# Side-chain replacements in a minibinder against the caspase-9 CARD

Target, the CARD domain of mouse caspase-9: MDEADRQLLRRCRVRLVSELQVAELWDALLSRELFTRDMIEDIQQAGSGSRRDQARQLVTDLETRGRQALPLFISCLEDTGQGTLASLLQSG

Starting design, an 88-residue minibinder: GRERKPVSELSKEDQEDLAFFFERIRAILKEPNLSAARIKRFLKMMALYEEWLGGYFSEEQDREAREAKRILKKLLKKREKEEAAAAQ

Predicted structure:
Amino acid sequence: MDEADRQLLRRCRVRLVSELQVAELWDALLSRELFTRDMIEDIQQAGSGSRRDQARQLVTDLETRGRQALPLFISCLEDTGQGTLASLLQSG
Amino acid sequence: GRERKPVSELSKEDQEDLAFFFERIRAILKEPNLSAARIKRFLKMMALYEEWLGGYFSEEQDREAREAKRILKKLLKKREKEEAAAAQ
Repeated sequence: MDEADRQLLRRCRVRLVSELQVAELWDALLSRELFTRDMIEDIQQAGSGSRRDQARQLVTDLETRGRQALPLFISCLEDTGQGTLASLLQSG
Repeated sequence: GRERKPVSELSKEDQEDLAFFFERIRAILKEPNLSAARIKRFLKMMALYEEWLGGYFSEEQDREAREAKRILKKLLKKREKEEAAAAQ
């Protein structure tokens, strides 16, 4: 992920951790090859395993993915009815 | 010593992320049978947190992160060797 995209994620992190519906994302994330099955399992068990801890780990791990990570993640949000969060990440 | 910024300068949310990072460090060091792939991913995450928030680590947190990295790098070499042997 390039630095501009990383800084955008960090600016939006509070909203993402608070609002992200991670349970809806796993199939989309896998289908778009944004994360492997092993990575998804690691995210699902992060911390207490709560939605918030899973979201926190997901956004952190997203920063480690390739140059297309942010566009792919936005597509996953759109695919899963999370268009408000997708718009947040697109408006910068 | 190393120049440090007070943690109170971070937003409450960033302080929570910093605490979460050290909780994750402590948890992974207790996990049995870590794969080489999982160790590599965790080390990459550690590098990102250090770049992002490393200036806010306490002296104790610096030592904890450095020791964890040392342990995980040593374990990574061992797991890579074991996984290569098992694949033959």

The target site was mostly helical, with a loop contributing Ala46 and Gly47. It combined basic residues (Arg6, Arg10, Arg13, Arg56), acidic ones such as Asp42 and Glu63, and uncharged ones such as Val14, Gln57, Thr60 and Thr64. The binder met it with its first two helices. All structures and binding outcomes here were computed, and none was tested by experiment.

## L48Q

For the L48Q variant, we would expect far weaker binding than for the starting design, the initial running best. Binder Leu48, on helix 2, had rested against target Arg6, Glu63 and Thr64, whereas the variant could not be placed reliably on the target. Leucine can cover the carbon portions of polar side chains, a job for which glutamine was probably too polar. The replacement was dropped.

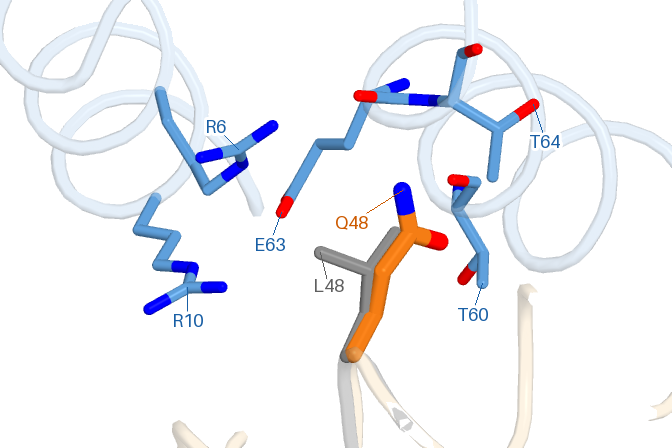
L48Q overlaid on the earlier pose, with the old side chain gray, the new one orange, and target Arg6, Arg10, Thr60, Glu63 and Thr64 blue. The close-ups each come from a single predicted structure, whose polar contacts are dashed; the description keeps to bonds found in a majority of the models.

## R38A

Incorporating R38A was predicted to reduce affinity sharply. Binder Arg38, on helix 2, had lain against target Asp42 and formed a salt bridge with it. Alanine offers neither the reach nor the charge, which may be why no dependable binding arrangement emerged. Arg38 stayed.

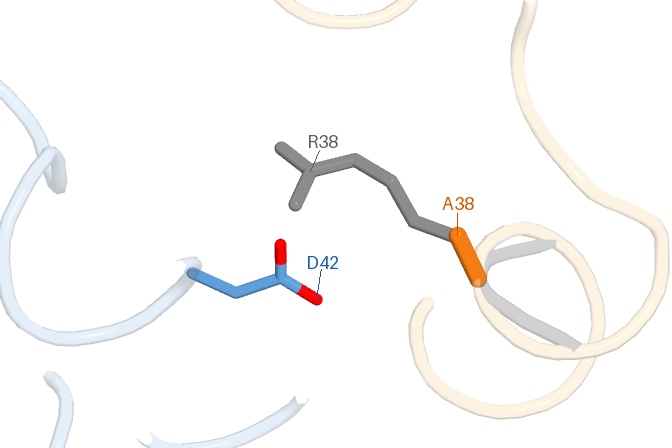
R38A overlaid on the earlier pose, beside target Asp42.

## Y49F

After Y49F, the binder was predicted to bind far more loosely. Its Tyr49, on helix 2, had touched and hydrogen-bonded to target Thr60, while phenylalanine made no lasting contact. Binder Glu51 also lost its salt bridge to target Arg10, although binder Arg24 gained one to target Asp61. The two rings differ only by a hydroxyl, which probably anchored this side chain. Tyrosine was retained.

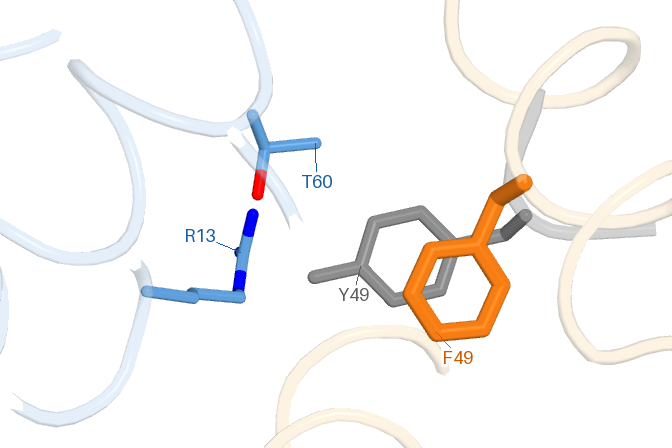
Y49F with target Arg13 and Thr60.

## E16D/R38A/M45Q

The E16D/R38A/M45Q variant's modelled affinity was much lower than the running best's. Binder Glu16 and Arg38 had formed salt bridges with target Arg56 and Asp42, respectively, and binder Met45 had touched target Thr60. The variant had no trustworthy placement and was discarded. R38A alone had been very damaging, so little could be learned about the shorter acid at 16 or the amide at 45.

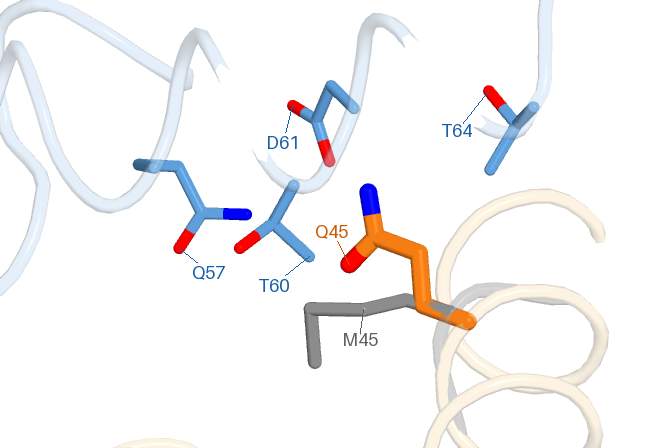
M45Q overlaid on the earlier pose, near target Gln57, Thr60, Asp61 and Thr64.

## E13L/R24K/E51L

What E13L/R24K/E51L produced was far weaker predicted binding. Binder Glu13 had contacted target Val14, binder Arg24 had touched target Ala46 and hydrogen-bonded to Gln57, and binder Glu51 had paired with target Arg10. The new contacts could not be assigned with confidence. Leucine cannot form a salt bridge and lysine lacks arginine's broad hydrogen-bonding group, but no single replacement could be blamed. None was kept.

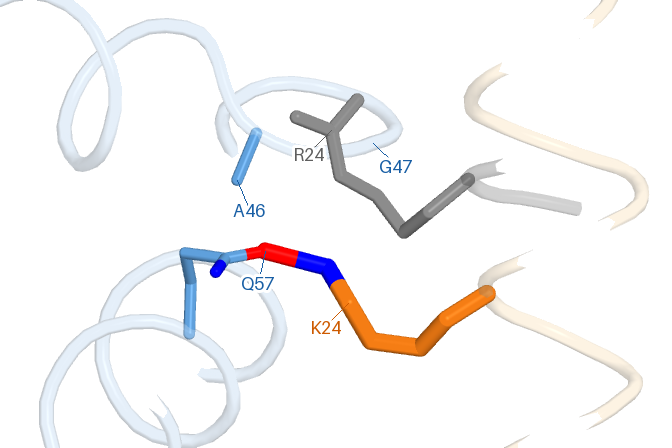
R24K with target Ala46, Gly47 and Gln57.

## R38L/L48M/E51F

For R38L/L48M/E51F, we would expect binding much weaker than the running best's. The variant removed the charges that had paired with target Asp42 and Arg10, and put a more flexible chain where binder Leu48 had met target Arg6, Glu63 and Thr64. Its position on the target was uncertain. The outcome fitted a need for binder Arg38, though the other replacements may have contributed. The starting design remained the running best.

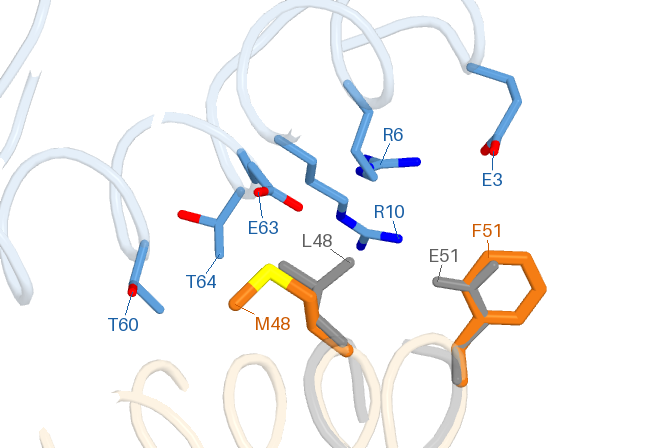
L48M and E51F overlaid on the earlier pose, with target Glu3, Arg6, Arg10, Thr60, Glu63 and Thr64.

## E23N

Incorporating E23N was predicted to boost affinity greatly. Position 23, on binder helix 1, had no persistent target contact as either glutamate or asparagine. Elsewhere, binder Phe20 gained contact with target Ala46, and binder Leu48 lost contact with target Thr64. These shifts did not explain so large a gain, although removing a negative charge may have acted indirectly. This variant became the running best.

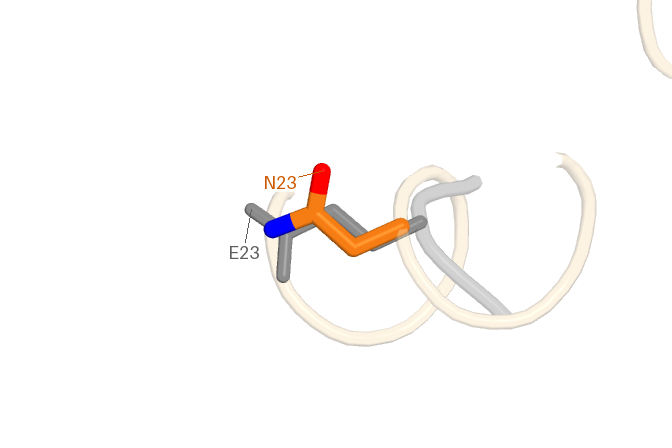
E23N, with no target residue near enough to be drawn.

## I28L

After I28L, the binder was expected to bind about as before. Neither residue at this helix 1 position engaged the target consistently, and exchanging hydrophobic isomers probably disturbed little. The replacement was not carried forward.

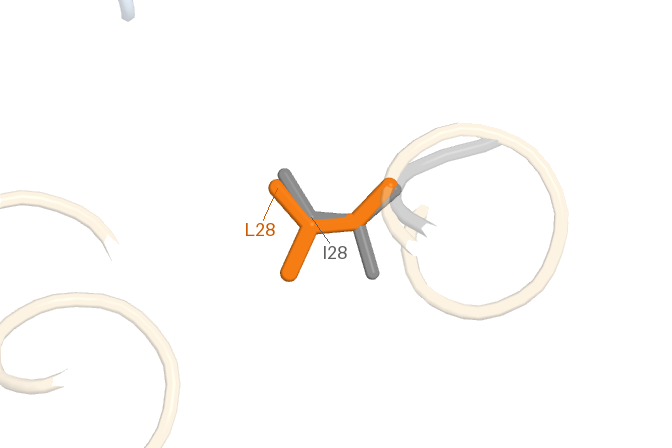
I28L, with no target residue within drawing range.

## W52R

The W52R variant's computed affinity was about the same as the running best's. Binder Trp52, on helix 2, had lain against target Arg10 and Arg13. Arginine still touched Arg13 but brought positive charge close to both, and binder Asp17 and Phe20 lost packing against target Arg13 and Gln57, respectively. Arginines can stack despite their like charges, which might explain the tolerance. Trp52 stayed.

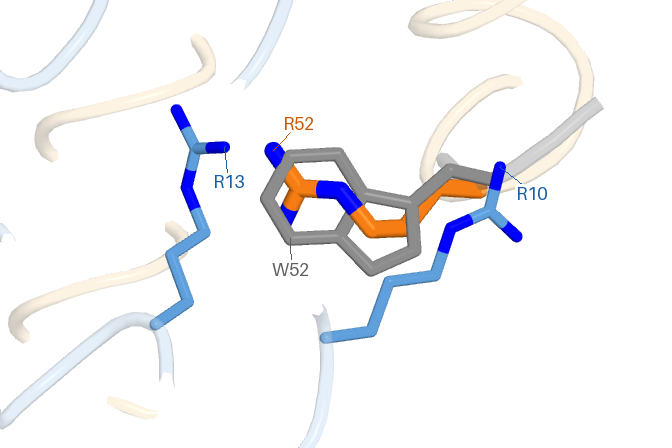
W52R with target Arg10 and Arg13.

## M45F

What M45F produced was tighter predicted binding. On binder helix 2, methionine had touched target Thr60, whereas phenylalanine reached Gln57 as well. Binder Leu48 also settled against Thr60, while binder Asp17 and Lys44 lost packing against target Arg13 and Thr64, respectively. A broad, rigid ring plausibly covered this uncharged patch better than a flexible chain. M45F joined E23N in the running best.

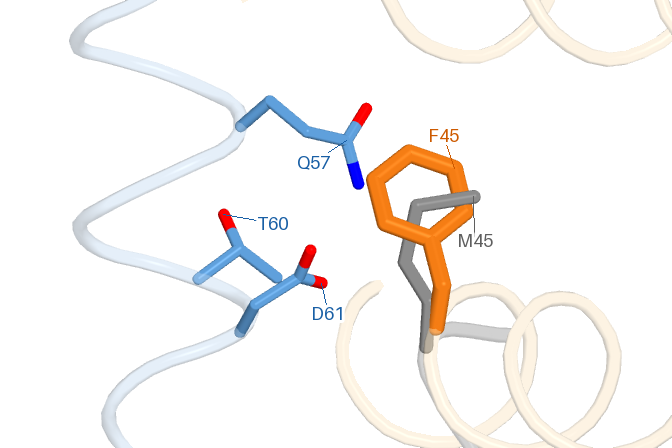
M45F with target Gln57, Thr60 and Asp61.

## D14L/K44R/G55D

For D14L/K44R/G55D, we would expect stronger binding than the running best's. Binder Asp14, on helix 1, had made no stable contact, but leucine met target Val14, a natural hydrophobic pairing. On helix 2, Arg44 rested against target Thr64, which lysine had only grazed. Binder position 55 made no regular contact before or after, and binder Glu51 came near the like-charged target Glu3.

The added packing may have helped, but no variant separated the three effects. All three replacements were carried forward.

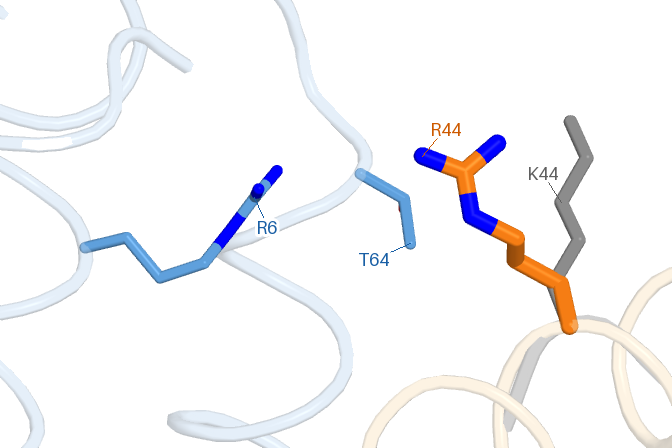
K44R with target Arg6 and Thr64.

## F20M

Incorporating F20M was predicted to cut affinity severely. Binder Phe20, on helix 1, had nestled among target Ala46, Gly47, Asp53, Arg56 and Gln57, spanning loop and helix. With methionine, no convincing complex emerged. Hydrophobicity alone was apparently insufficient, suggesting that the flat ring mattered. Phe20 was retained.

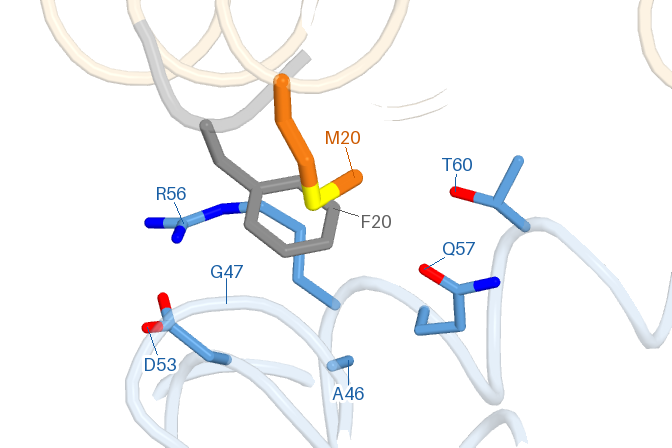
F20M with target Ala46, Gly47, Asp53, Arg56, Gln57 and Thr60.

## W52R on the updated background

After W52R, this running best was also predicted to bind much as before. Binder Arg52 preserved tryptophan's contacts with target Arg10 and Arg13 despite sharing their charge, and binder Glu51 lay near target Glu63 instead of Glu3. Both tests suggested that position 52 could supply packing without an aromatic ring. The replacement was not adopted.

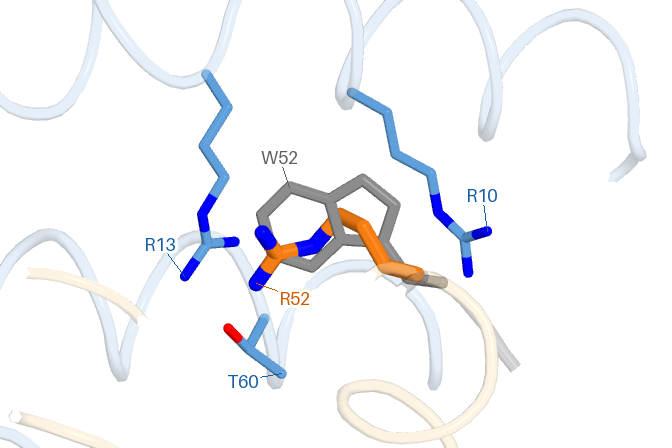
W52R with target Arg10, Arg13 and Thr60.

## Y49F on the updated background

The Y49F variant's modelled affinity was lower than the running best's. Here binder Tyr49 had hydrogen-bonded to target Arg13 while touching Thr60, and phenylalanine merely brushed Arg13. Binder Leu48 lost target Thr60 and Glu63, and binder Phe20 lost target Gly47, although binder Asp17 gained a salt bridge to target Arg56. The hydroxyl thus seemed useful in both backgrounds, even with different partners. Tyr49 stayed.

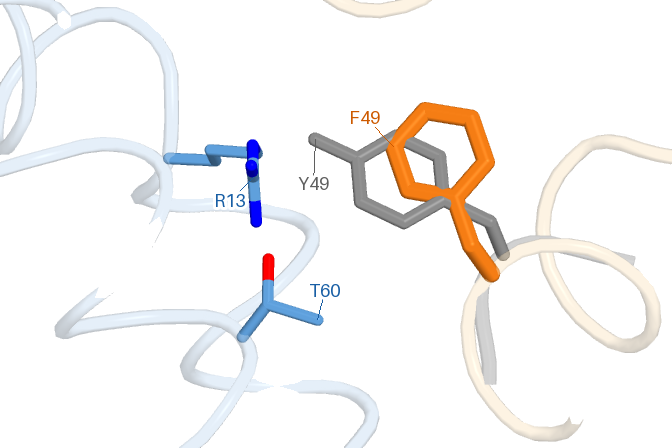
Y49F beside target Arg13 and Thr60.

## F20W

What F20W produced was weaker predicted binding. Tryptophan kept contact with target Asp53, Arg56 and Gln57 but lost the loop residues Ala46 and Gly47. The salt bridge to target Arg56 passed from binder Glu16 to Asp17, and binder Tyr49 lost its hydrogen bond to target Arg13. The larger ring probably fitted less well and shifted the surrounding interface. It was rejected.

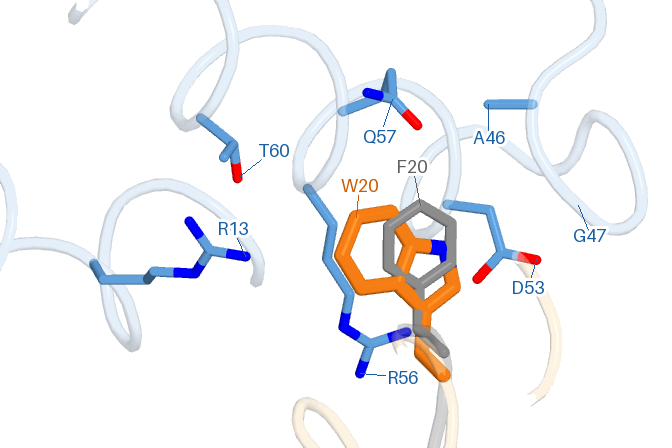
F20W with target Arg13, Ala46, Gly47, Asp53, Arg56, Gln57 and Thr60.

## E16Q/D17K/L48K

For E16Q/D17K/L48K, we would expect far weaker binding than the running best's. Binder Glu16 and Asp17 had paired with target Arg56 and Arg13, respectively, and binder Leu48 had covered target Thr60 and Glu63. The variant had no well-defined placement and was dropped. Neutralizing one acid, reversing the other's charge beside arginines, and putting a charge at a packing position could each have hurt.

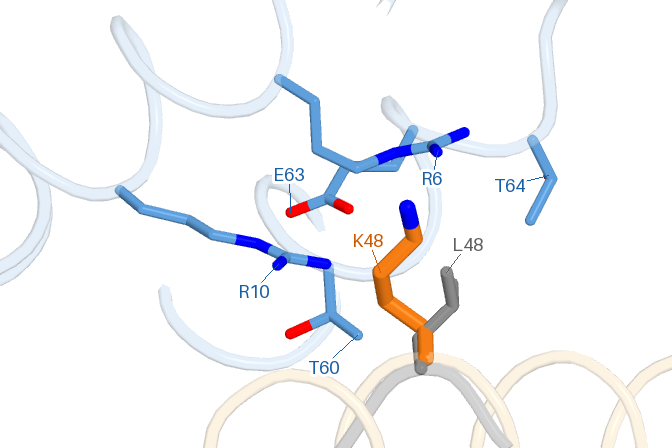
L48K overlaid on the earlier pose, with target Arg6, Arg10, Thr60, Glu63 and Thr64.

## What the target wants from a binder

The overall best design carried D14L/E23N/K44R/M45F/G55D. It had a confidently modelled interface and was predicted to bind far better than the starting design.

Final sequence: GRERKPVSELSKELQEDLAFFFNRIRAILKEPNLSAARIKRFLRFMALYEEWLGDYFSEEQDREAREAKRILKKLLKKREKEEAAAAQ

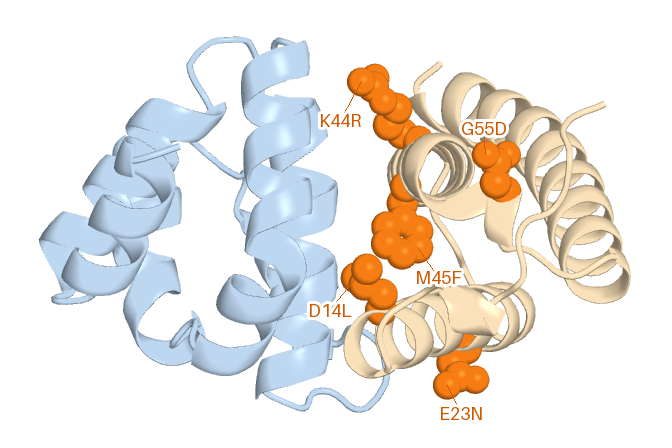
The final complex, with the target pale blue, the binder pale orange, and side chains that differ from the start as orange spheres.

On binder helix 1, the predictions favored phenylalanine at 20, fitted between the target's loop and helix, and asparagine over glutamate at 23, for reasons the contacts left unclear. On helix 2, they favored arginine at 38 opposite target Asp42, phenylalanine at 45 and leucine at 48 around target Thr60, and a hydrogen-bonding tyrosine at 49. Position 52 accepted tryptophan or arginine.

Support was less direct for binder acids at 16, 17 and 51 facing the target's arginines, for Arg24 beside target Gln57, and for Leu14, Arg44 and Asp55, because these positions changed only in groups. Binder Arg41 also paired with target Asp42 but was never varied.

The predictions argued against methionine or tryptophan at binder position 20, a polar side chain at 48, removing the hydroxyl at 49, and stripping away charges that complement the target, most clearly that of Arg38.